# Shaping a minibinder against barley protochlorophyllide reductase A

A histidine stands in a loop at one end of this binding site, a polar ring beside a stretch rich in leucine and phenylalanine. It belongs to barley protochlorophyllide reductase A, a light-driven enzyme of chlorophyll synthesis.

Target sequence: GVVVITGASSGLGLAAAKALAETGKWHVVMACRDFLKASKAAKAAGMADGSYTVMHLDLASLDSVRQFVDAFRRAEMPLDVLVCNAAIYRPTARTPTFTADGHEMSVGVNHLGHFLLARLLMEDLQKSDYPSRRMVIVGSITGNSNTLAGNVPPKASLGDLRGLAGGLSGASGSAMIDGDESFDGAKAYKDSKVCNMLTMQEFHRRYHEETGITFSSLYPGCIATTGLFREHIPLFRTLFPPFQKFVTKGFVSEAESGKRLAQVVAEPVLTKSGVYWSWNKDSASFENQLSQEASDPEKARKVWELSEKLVGLA

Starting binder: MTEQEKQEILEAALELGRKYNERLPEFSLSYAQNVAAFAVQAGVDAGMSHEEIVDGLNELADELAR

In silico complex, binder last:
Amino acid sequence: GVVVITGASSGLGLAAAKALAETGKWHVVMACRDFLKASKAAKAAGMADGSYTVMHLDLASLDSVRQFVDAFRRAEMPLDVLVCNAAIYRPTARTPTFTADGHEMSVGVNHLGHFLLARLLMEDLQKSDYPSRRMVIVGSITGNSNTLAGNVPPKASLGDLRGLAGGLSGASGSAMIDGDESFDGAKAYKDSKVCNMLTMQEFHRRYHEETGITFSSLYPGCIATTGLFREHIPLFRTLFPPFQKFVTKGFVSEAESGKRLAQVVAEPVLTKSGVYWSWNKDSASFENQLSQEASDPEKARKVWELSEKLVGLA
Amino acid sequence: MTEQEKQEILEAALELGRKYNERLPEFSLSYAQNVAAFAVQAGVDAGMSHEEIVDGLNELADELAR
Repeated sequence: GVVVITGASSGLGLAAAKALAETGKWHVVMACRDFLKASKAAKAAGMADGSYTVMHLDLASLDSVRQFVDAFRRAEMPLDVLVCNAAIYRPTARTPTFTADGHEMSVGVNHLGHFLLARLLMEDLQKSDYPSRRMVIVGSITGNSNTLAGNVPPKASLGDLRGLAGGLSGASGSAMIDGDESFDGAKAYKDSKVCNMLTMQEFHRRYHEETGITFSSLYPGCIATTGLFREHIPLFRTLFPPFQKFVTKGFVSEAESGKRLAQVVAEPVLTKSGVYWSWNKDSASFENQLSQEASDPEKARKVWELSEKLVGLA
Repeated sequence: MTEQEKQEILEAALELGRKYNERLPEFSLSYAQNVAAFAVQAGVDAGMSHEEIVDGLNELADELAR
């Protein structure tokens, strides 16, 4: 089969790309902003030359998303699985930055860029004759207020979506989805991941019964070495040695997290649609529960419709 | 896990976040609390009991107060 993975040049995405390529059953399209970095990473990971293709994708540019889709279609490959994995994590930011399209960076990359990509490539997934076609949108545990971690403030909350409706810019009154005038980078990230869950659920409601395509998400474990933590982990370890001792037992390796994502892509038992997969302490998969907001069908419909306008689909 | 046990963990995480923020005021309270949230999740992923998680979070907060 053919799988597209965003953010595949490092971390979870690279580990999943490697795990899938090693089966001999998958050609991996590594959709990455930095072409050379992705190529070097694939070689360093030992991926066979014929098992992957690197293609440019900058999720901070809706034009780049459209150009990627055009380039992918010109390569005349089928699309059997799409993995929306890339993410920006800027929890220390006190002021917003904006994408090429004028949208707040966290929501713009994590949600709007992926939303457009997934919406455009839905046609390609539908055309595939692969028996088990899937769209996988990588989730987050701290954005899920059904969990203990997700209940530590700031909690994700999309409110009435007035900031999203206004275009996520300072000029329209707010860079936050909920319309809060005060920007919070940690909340912006969490809110973007709630949007990921809402769009996974909305894709499932709109497409699963008609097409047989599986729509799912996952929490692959707390990954100490991912790019999301890399910048902050050295400072954290220096200042809090007891913290490292206390919590490193709960961190999942990049290799294990990559295998978990590869399972959601390829394993026959993980084909239930509309679900959010997690793994227990024994690495056994289970359906985890989403928060009320992340599973709210009316909120999902509104986010979908507003996002269509922002990305030029409506 | 009971609602009381969950509330105890939340309170310990909030205290850790406050100590972080006090020690390193260049970071926002929101960032400090997000670090505490990852500590909670790591404890849950490791299969720790609510008491072990609360004790670990409190030990971390005590280290910051020194």

The binder has 66 residues in three helices, with helix 2 making most of the contacts. Positions up to 66 below belong to the binder, and all higher numbers, including that histidine, H232, belong to the target. Every structure and every verdict on binding here comes from computation, not experiment. Each variant is built on the best design so far, the incumbent, and compared with it.

## 1. Y20H and L60F

Binder Y20, in helix 1, lies against target F236 and F240, while L60, in helix 3, meets P242, F243 and F246. With both swapped, predicted affinity holds about level, and the starting design remains the incumbent. H20 now touches L235, and F60 touches L239. The new hydrophobic contacts may offset the old, though the two effects cannot be separated.

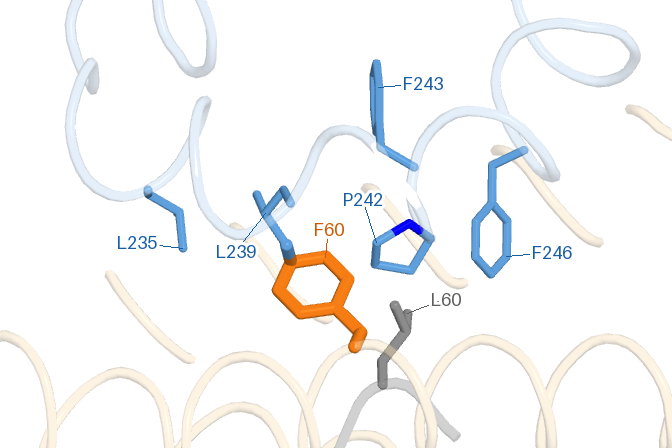
L60F beside target L239, P242, F243 and F246, with the old side chain gray, the new one orange and target residues blue. Here and below, any dashes link polar atoms that lie close in one sampled model; a bond that most other predictions lack is treated as absent in the text.

## 2. Y31F

Y31, in helix 2, rests on target P91, T92 and H232 and hydrogen-bonds to the histidine. Removing its hydroxyl makes little predicted difference, so tyrosine stays. F31 keeps all three neighbors and adds L235, which perhaps compensates for the missing bond.

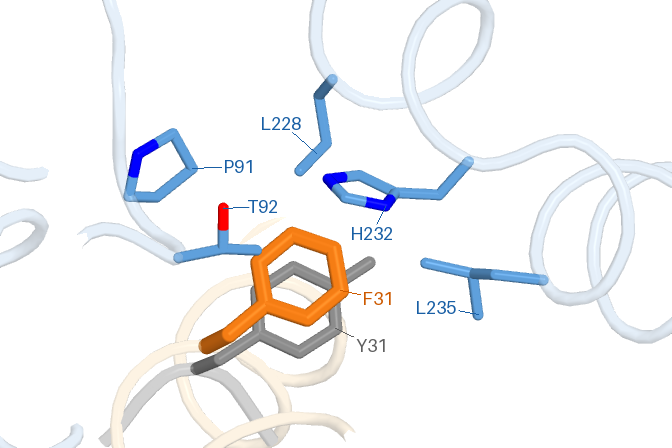
Y31F among target P91, T92, H232 and L235.

## 3. Q33E and A42P

Both swaps fall in helix 2, where Q33 touches target P153 and A42 sits against V247 and F251. The pair is expected to hurt and is discarded. No reliable binding arrangement emerges, leaving no new contacts to read. Proline lacks the backbone NH that a helix needs and is the natural suspect, but the added charge at 33 could also contribute.

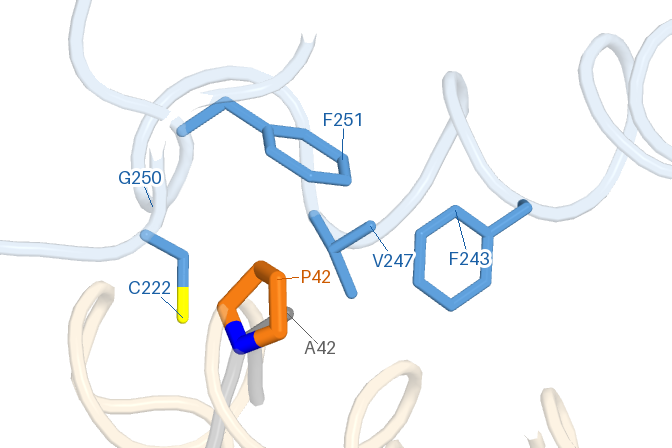
A42P near target V247 and F251.

## 4. Q41N

Q41 reaches from helix 2 to target I141, A149 and Y219. When it is shortened by one methylene, predicted affinity falls, and glutamine is retained. N41 still meets I141 and A149 and even hydrogen-bonds to Y219, though it no longer packs against that ring. The longer side chain probably fills this space better.

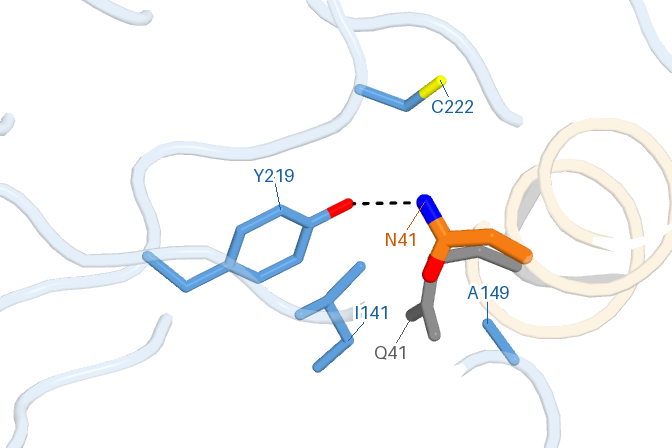
Q41N with target I141, A149 and Y219.

## 5. F38N

F38, midway along helix 2, contacts target T142 and F229. Trading its ring for a small amide leaves predicted affinity roughly unchanged, and the incumbent stands. N38 touches L228 instead, and binder A39 loses F243. These contacts do not explain why so drastic a swap is tolerated.

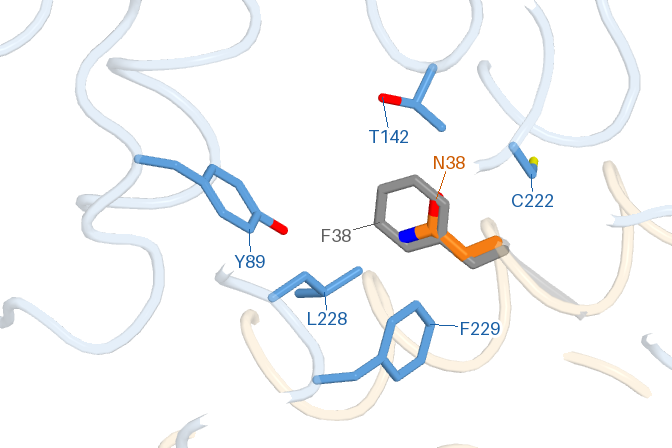
F38N near target T142, L228 and F229.

## 6. N34Q

N34, in helix 2, hydrogen-bonds to target Y89. Lengthening it to glutamine is expected to help, and this variant becomes the incumbent. Q34 gives up Y89 but bonds to K190 and the backbone of P153, while lying against A186. The extra reach seems to let the amide work as both donor and acceptor. Elsewhere, binder D45 gains packing against Y219, and A39 loses F243.

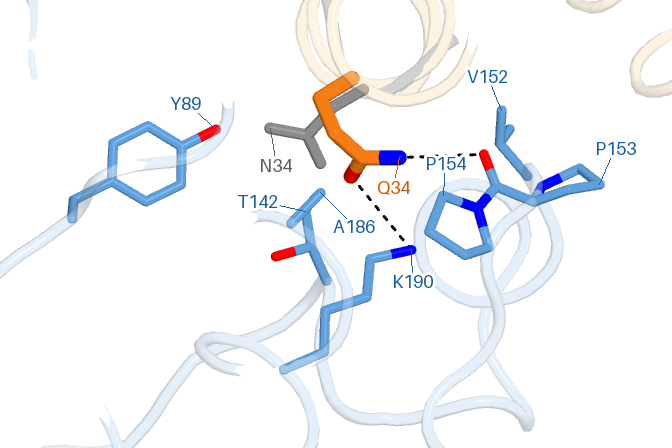
N34Q with target Y89, P153, A186 and K190.

## 7. L24W

In the incumbent, L24, in the loop after helix 1, touches target L235. Predicted affinity rises with tryptophan here, so W24 is carried forward alongside Q34. The indole spans H232, P234 and L235. Broad, flat rings stack well on histidine and proline, which likely outweighs the contact binder Q41 loses with C222.

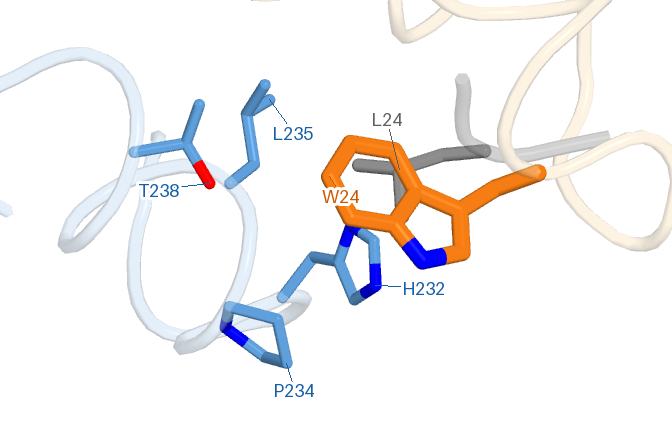
L24W against target H232, P234 and L235.

## 8. A13N and E52N

A13, in helix 1, sits against target V152, whereas E52, in helix 3, has no lasting partner on the target. Together the swaps are expected to hurt badly, and neither is kept. N13 only grazes V152, N52 remains unengaged, and the binder shifts. Contacts form with N151 and the A149 backbone, but those from binder M1 to L148, W24 to H232 and the F27 backbone to R94 disappear. A larger, polar group may fit poorly beside the valine, although asparagine could also weaken either helix.

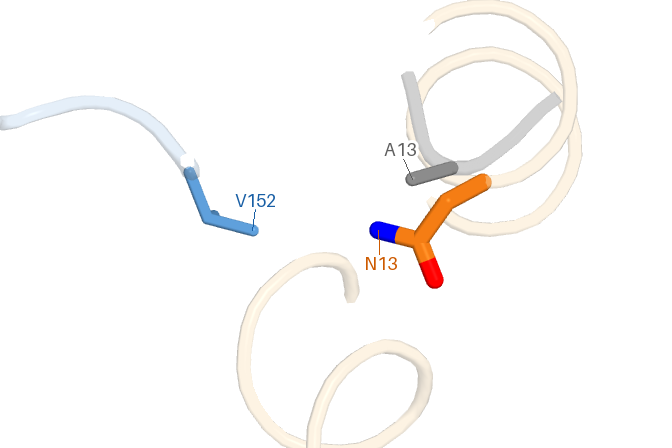
A13N next to target V152.

## 9. Y31F on the current incumbent

With Q34 and W24 present, Y31 contacts target P91, T92, L228, H232 and L235, and hydrogen-bonds to the backbone of L228. This time predicted affinity falls on removing the hydroxyl, and tyrosine stays. F31 retains only P91, T92 and H232, while binder Y20 and W24 both lose H232. The hydroxyl now appears to anchor a cluster of rings around the histidine. A swap that is neutral in one design can be costly in its descendant.

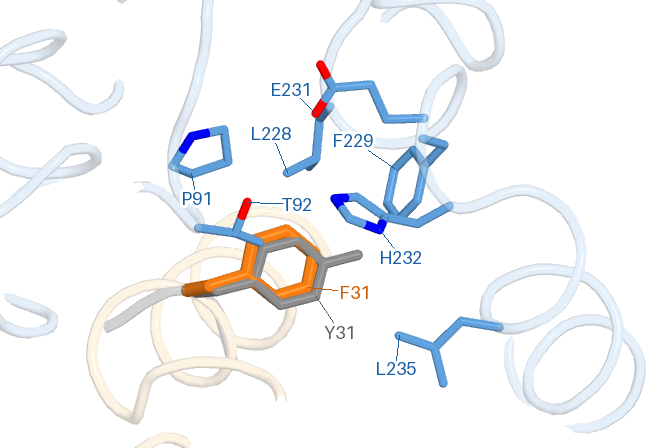
Y31F with target P91, T92, L228 and H232.

## 10. F38L

F38 now nestles among target C222, L228, F243 and F251. Leucine in its place is expected to hurt, so the ring is retained. L38 keeps C222 and L228 and picks up F229, but misses F243 and F251. Binder W24 also loses H232 and P234, and the F27 backbone loses R94. Since asparagine is tolerated in variant 5, the ring's value probably depends on the more extensive pocket it occupies in this incumbent.

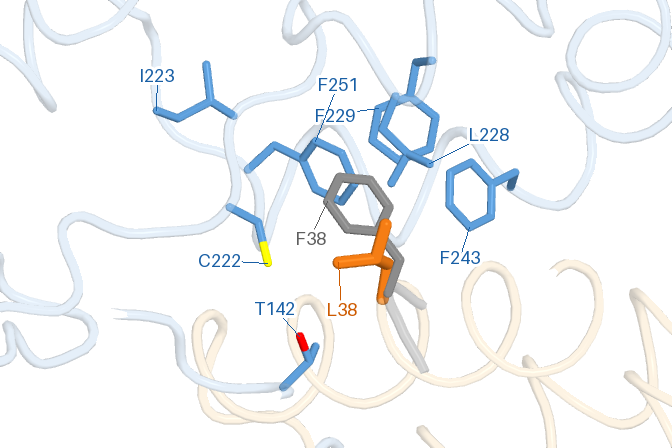
F38L among target C222, L228, F229, F243 and F251.

## 11. Q33N and A39I

In helix 2, Q33 touches target P153 and bonds to its backbone, while A39 meets F246. Predicted affinity rises with the two swaps, and both enter the incumbent. N33 preserves the backbone bond and leans on V152, while I39 reaches both F243 and F246. Binder Q41 regains C222, though F27 loses its bond to R94. Filling space beside two phenylalanines is a plausible source of the gain, but neither swap is tested alone.

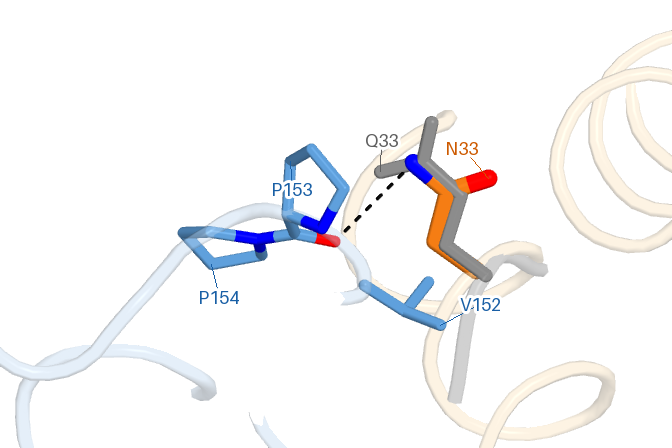
Q33N beside target V152, P153 and P154.

## 12. Y31L and M48Q

Y31 contacts target P91, T92, L228, E231 and H232, with its bond to the L228 backbone intact. M48, in the loop after helix 2, lies on F246. This variant brings a steep fall in predicted affinity and is dropped. L31 reaches only P91 and T92, and Q48 trades packing on F246 for a bond to its backbone. Binder W24 loses H232, and both V35 and F38 lose L228. Losing the tyrosine probably matters, as in variant 9, but the methionine's share is unknown.

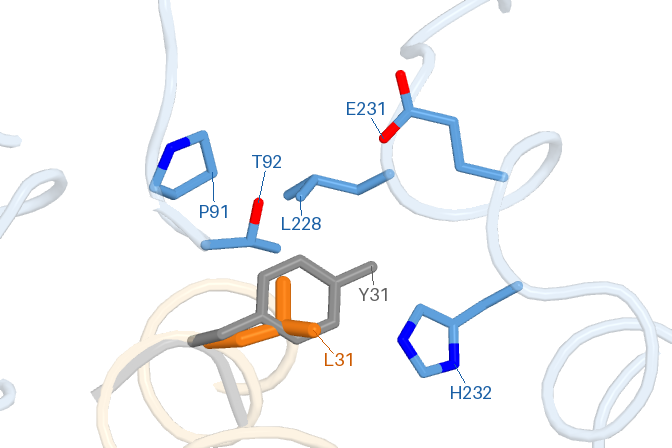
Y31L near target P91, T92, L228, E231 and H232.

## 13. D45L

D45, late in helix 2, both touches and hydrogen-bonds to target Y219. Leucine is expected to hurt severely, and aspartate stays. L45 turns to G221, C222 and G250, while binder I9 loses L148 and Q41 loses A149. The new nonpolar contacts apparently cannot replace a carboxylate paired with the tyrosine hydroxyl.

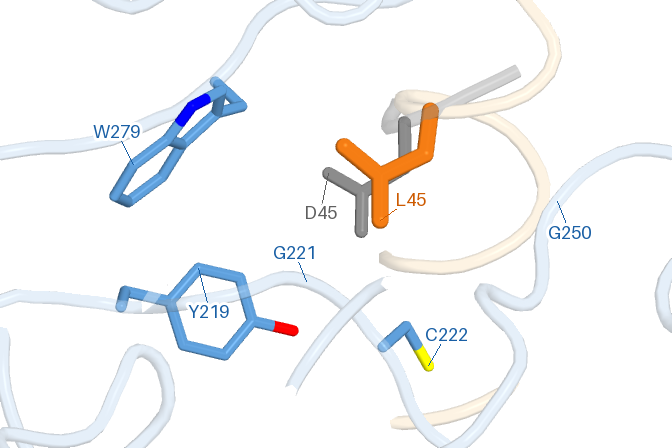
D45L with target Y219, G221, C222 and G250.

## 14. R23G

R23, at the end of helix 1, only brushes target T238. With glycine there, predicted affinity falls, leaving the incumbent in place. G23 makes no stable contact, and the links from binder W24 to P234, Y31 to E231 and I9 to L148 vanish. The cost is likely indirect, as flexible glycine may loosen the backbone that positions W24.

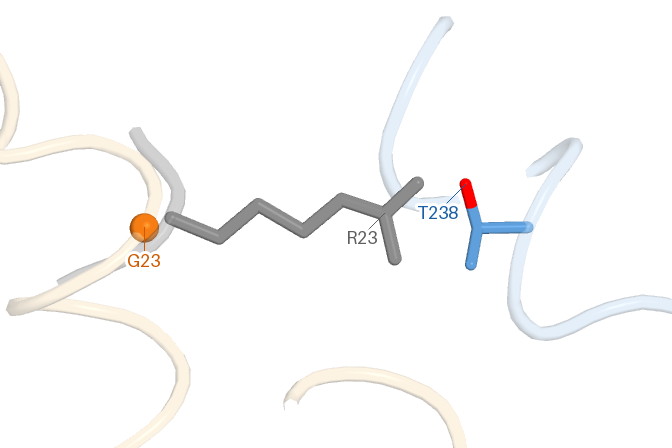
R23G near target T238.

## 15. Q41I

Q41 now contacts target I141, A149, Y219 and C222. The swap to isoleucine is expected to hurt and is not kept. I41 holds three of those partners but loses Y219, while binder I9, Y31 and F38 lose L148, E231 and T226, respectively. Like asparagine, isoleucine is shorter than glutamine and fails to pack on Y219, suggesting that reach matters here.

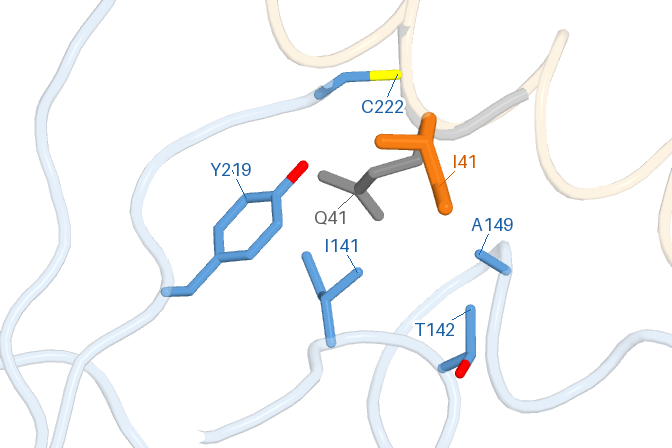
Q41I among target I141, A149, Y219 and C222.

## What this target wants

The best design is variant 11, which carries L24W, Q33N, N34Q and A39I. Its predicted affinity is far above that of the start, and its interface is modelled with confidence.

Final binder: MTEQEKQEILEAALELGRKYNERWPEFSLSYANQVAAFIVQAGVDAGMSHEEIVDGLNELADELAR

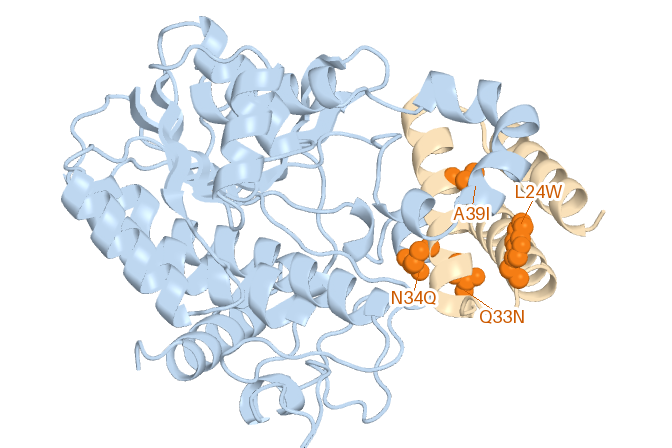
The whole final complex, with the target pale blue, the binder pale orange and side chains that differ from the start shown as orange spheres.

The predictions favor an aromatic cluster around target H232, formed by binder Y20, W24 and Y31, with the hydroxyl of Y31 bonded to the L228 backbone. Along helix 2 they favor well-placed polar groups: glutamine at 34 to bridge P153 and K190, glutamine at 41 to reach Y219, and aspartate at 45 to bond with that tyrosine. Between these, F38 suits the hydrophobic pocket of the improved design. N33 on the P153 backbone and I39 against F243 and F246 are supported only as a pair.

The predictions argue against shortening 41, putting leucine at 38 or 45, removing the hydroxyl at 31 once the cluster has formed, and placing glycine just before W24. Proline at 42, asparagine at 13 and glutamine at 48 also warrant caution, though each is seen only alongside another swap.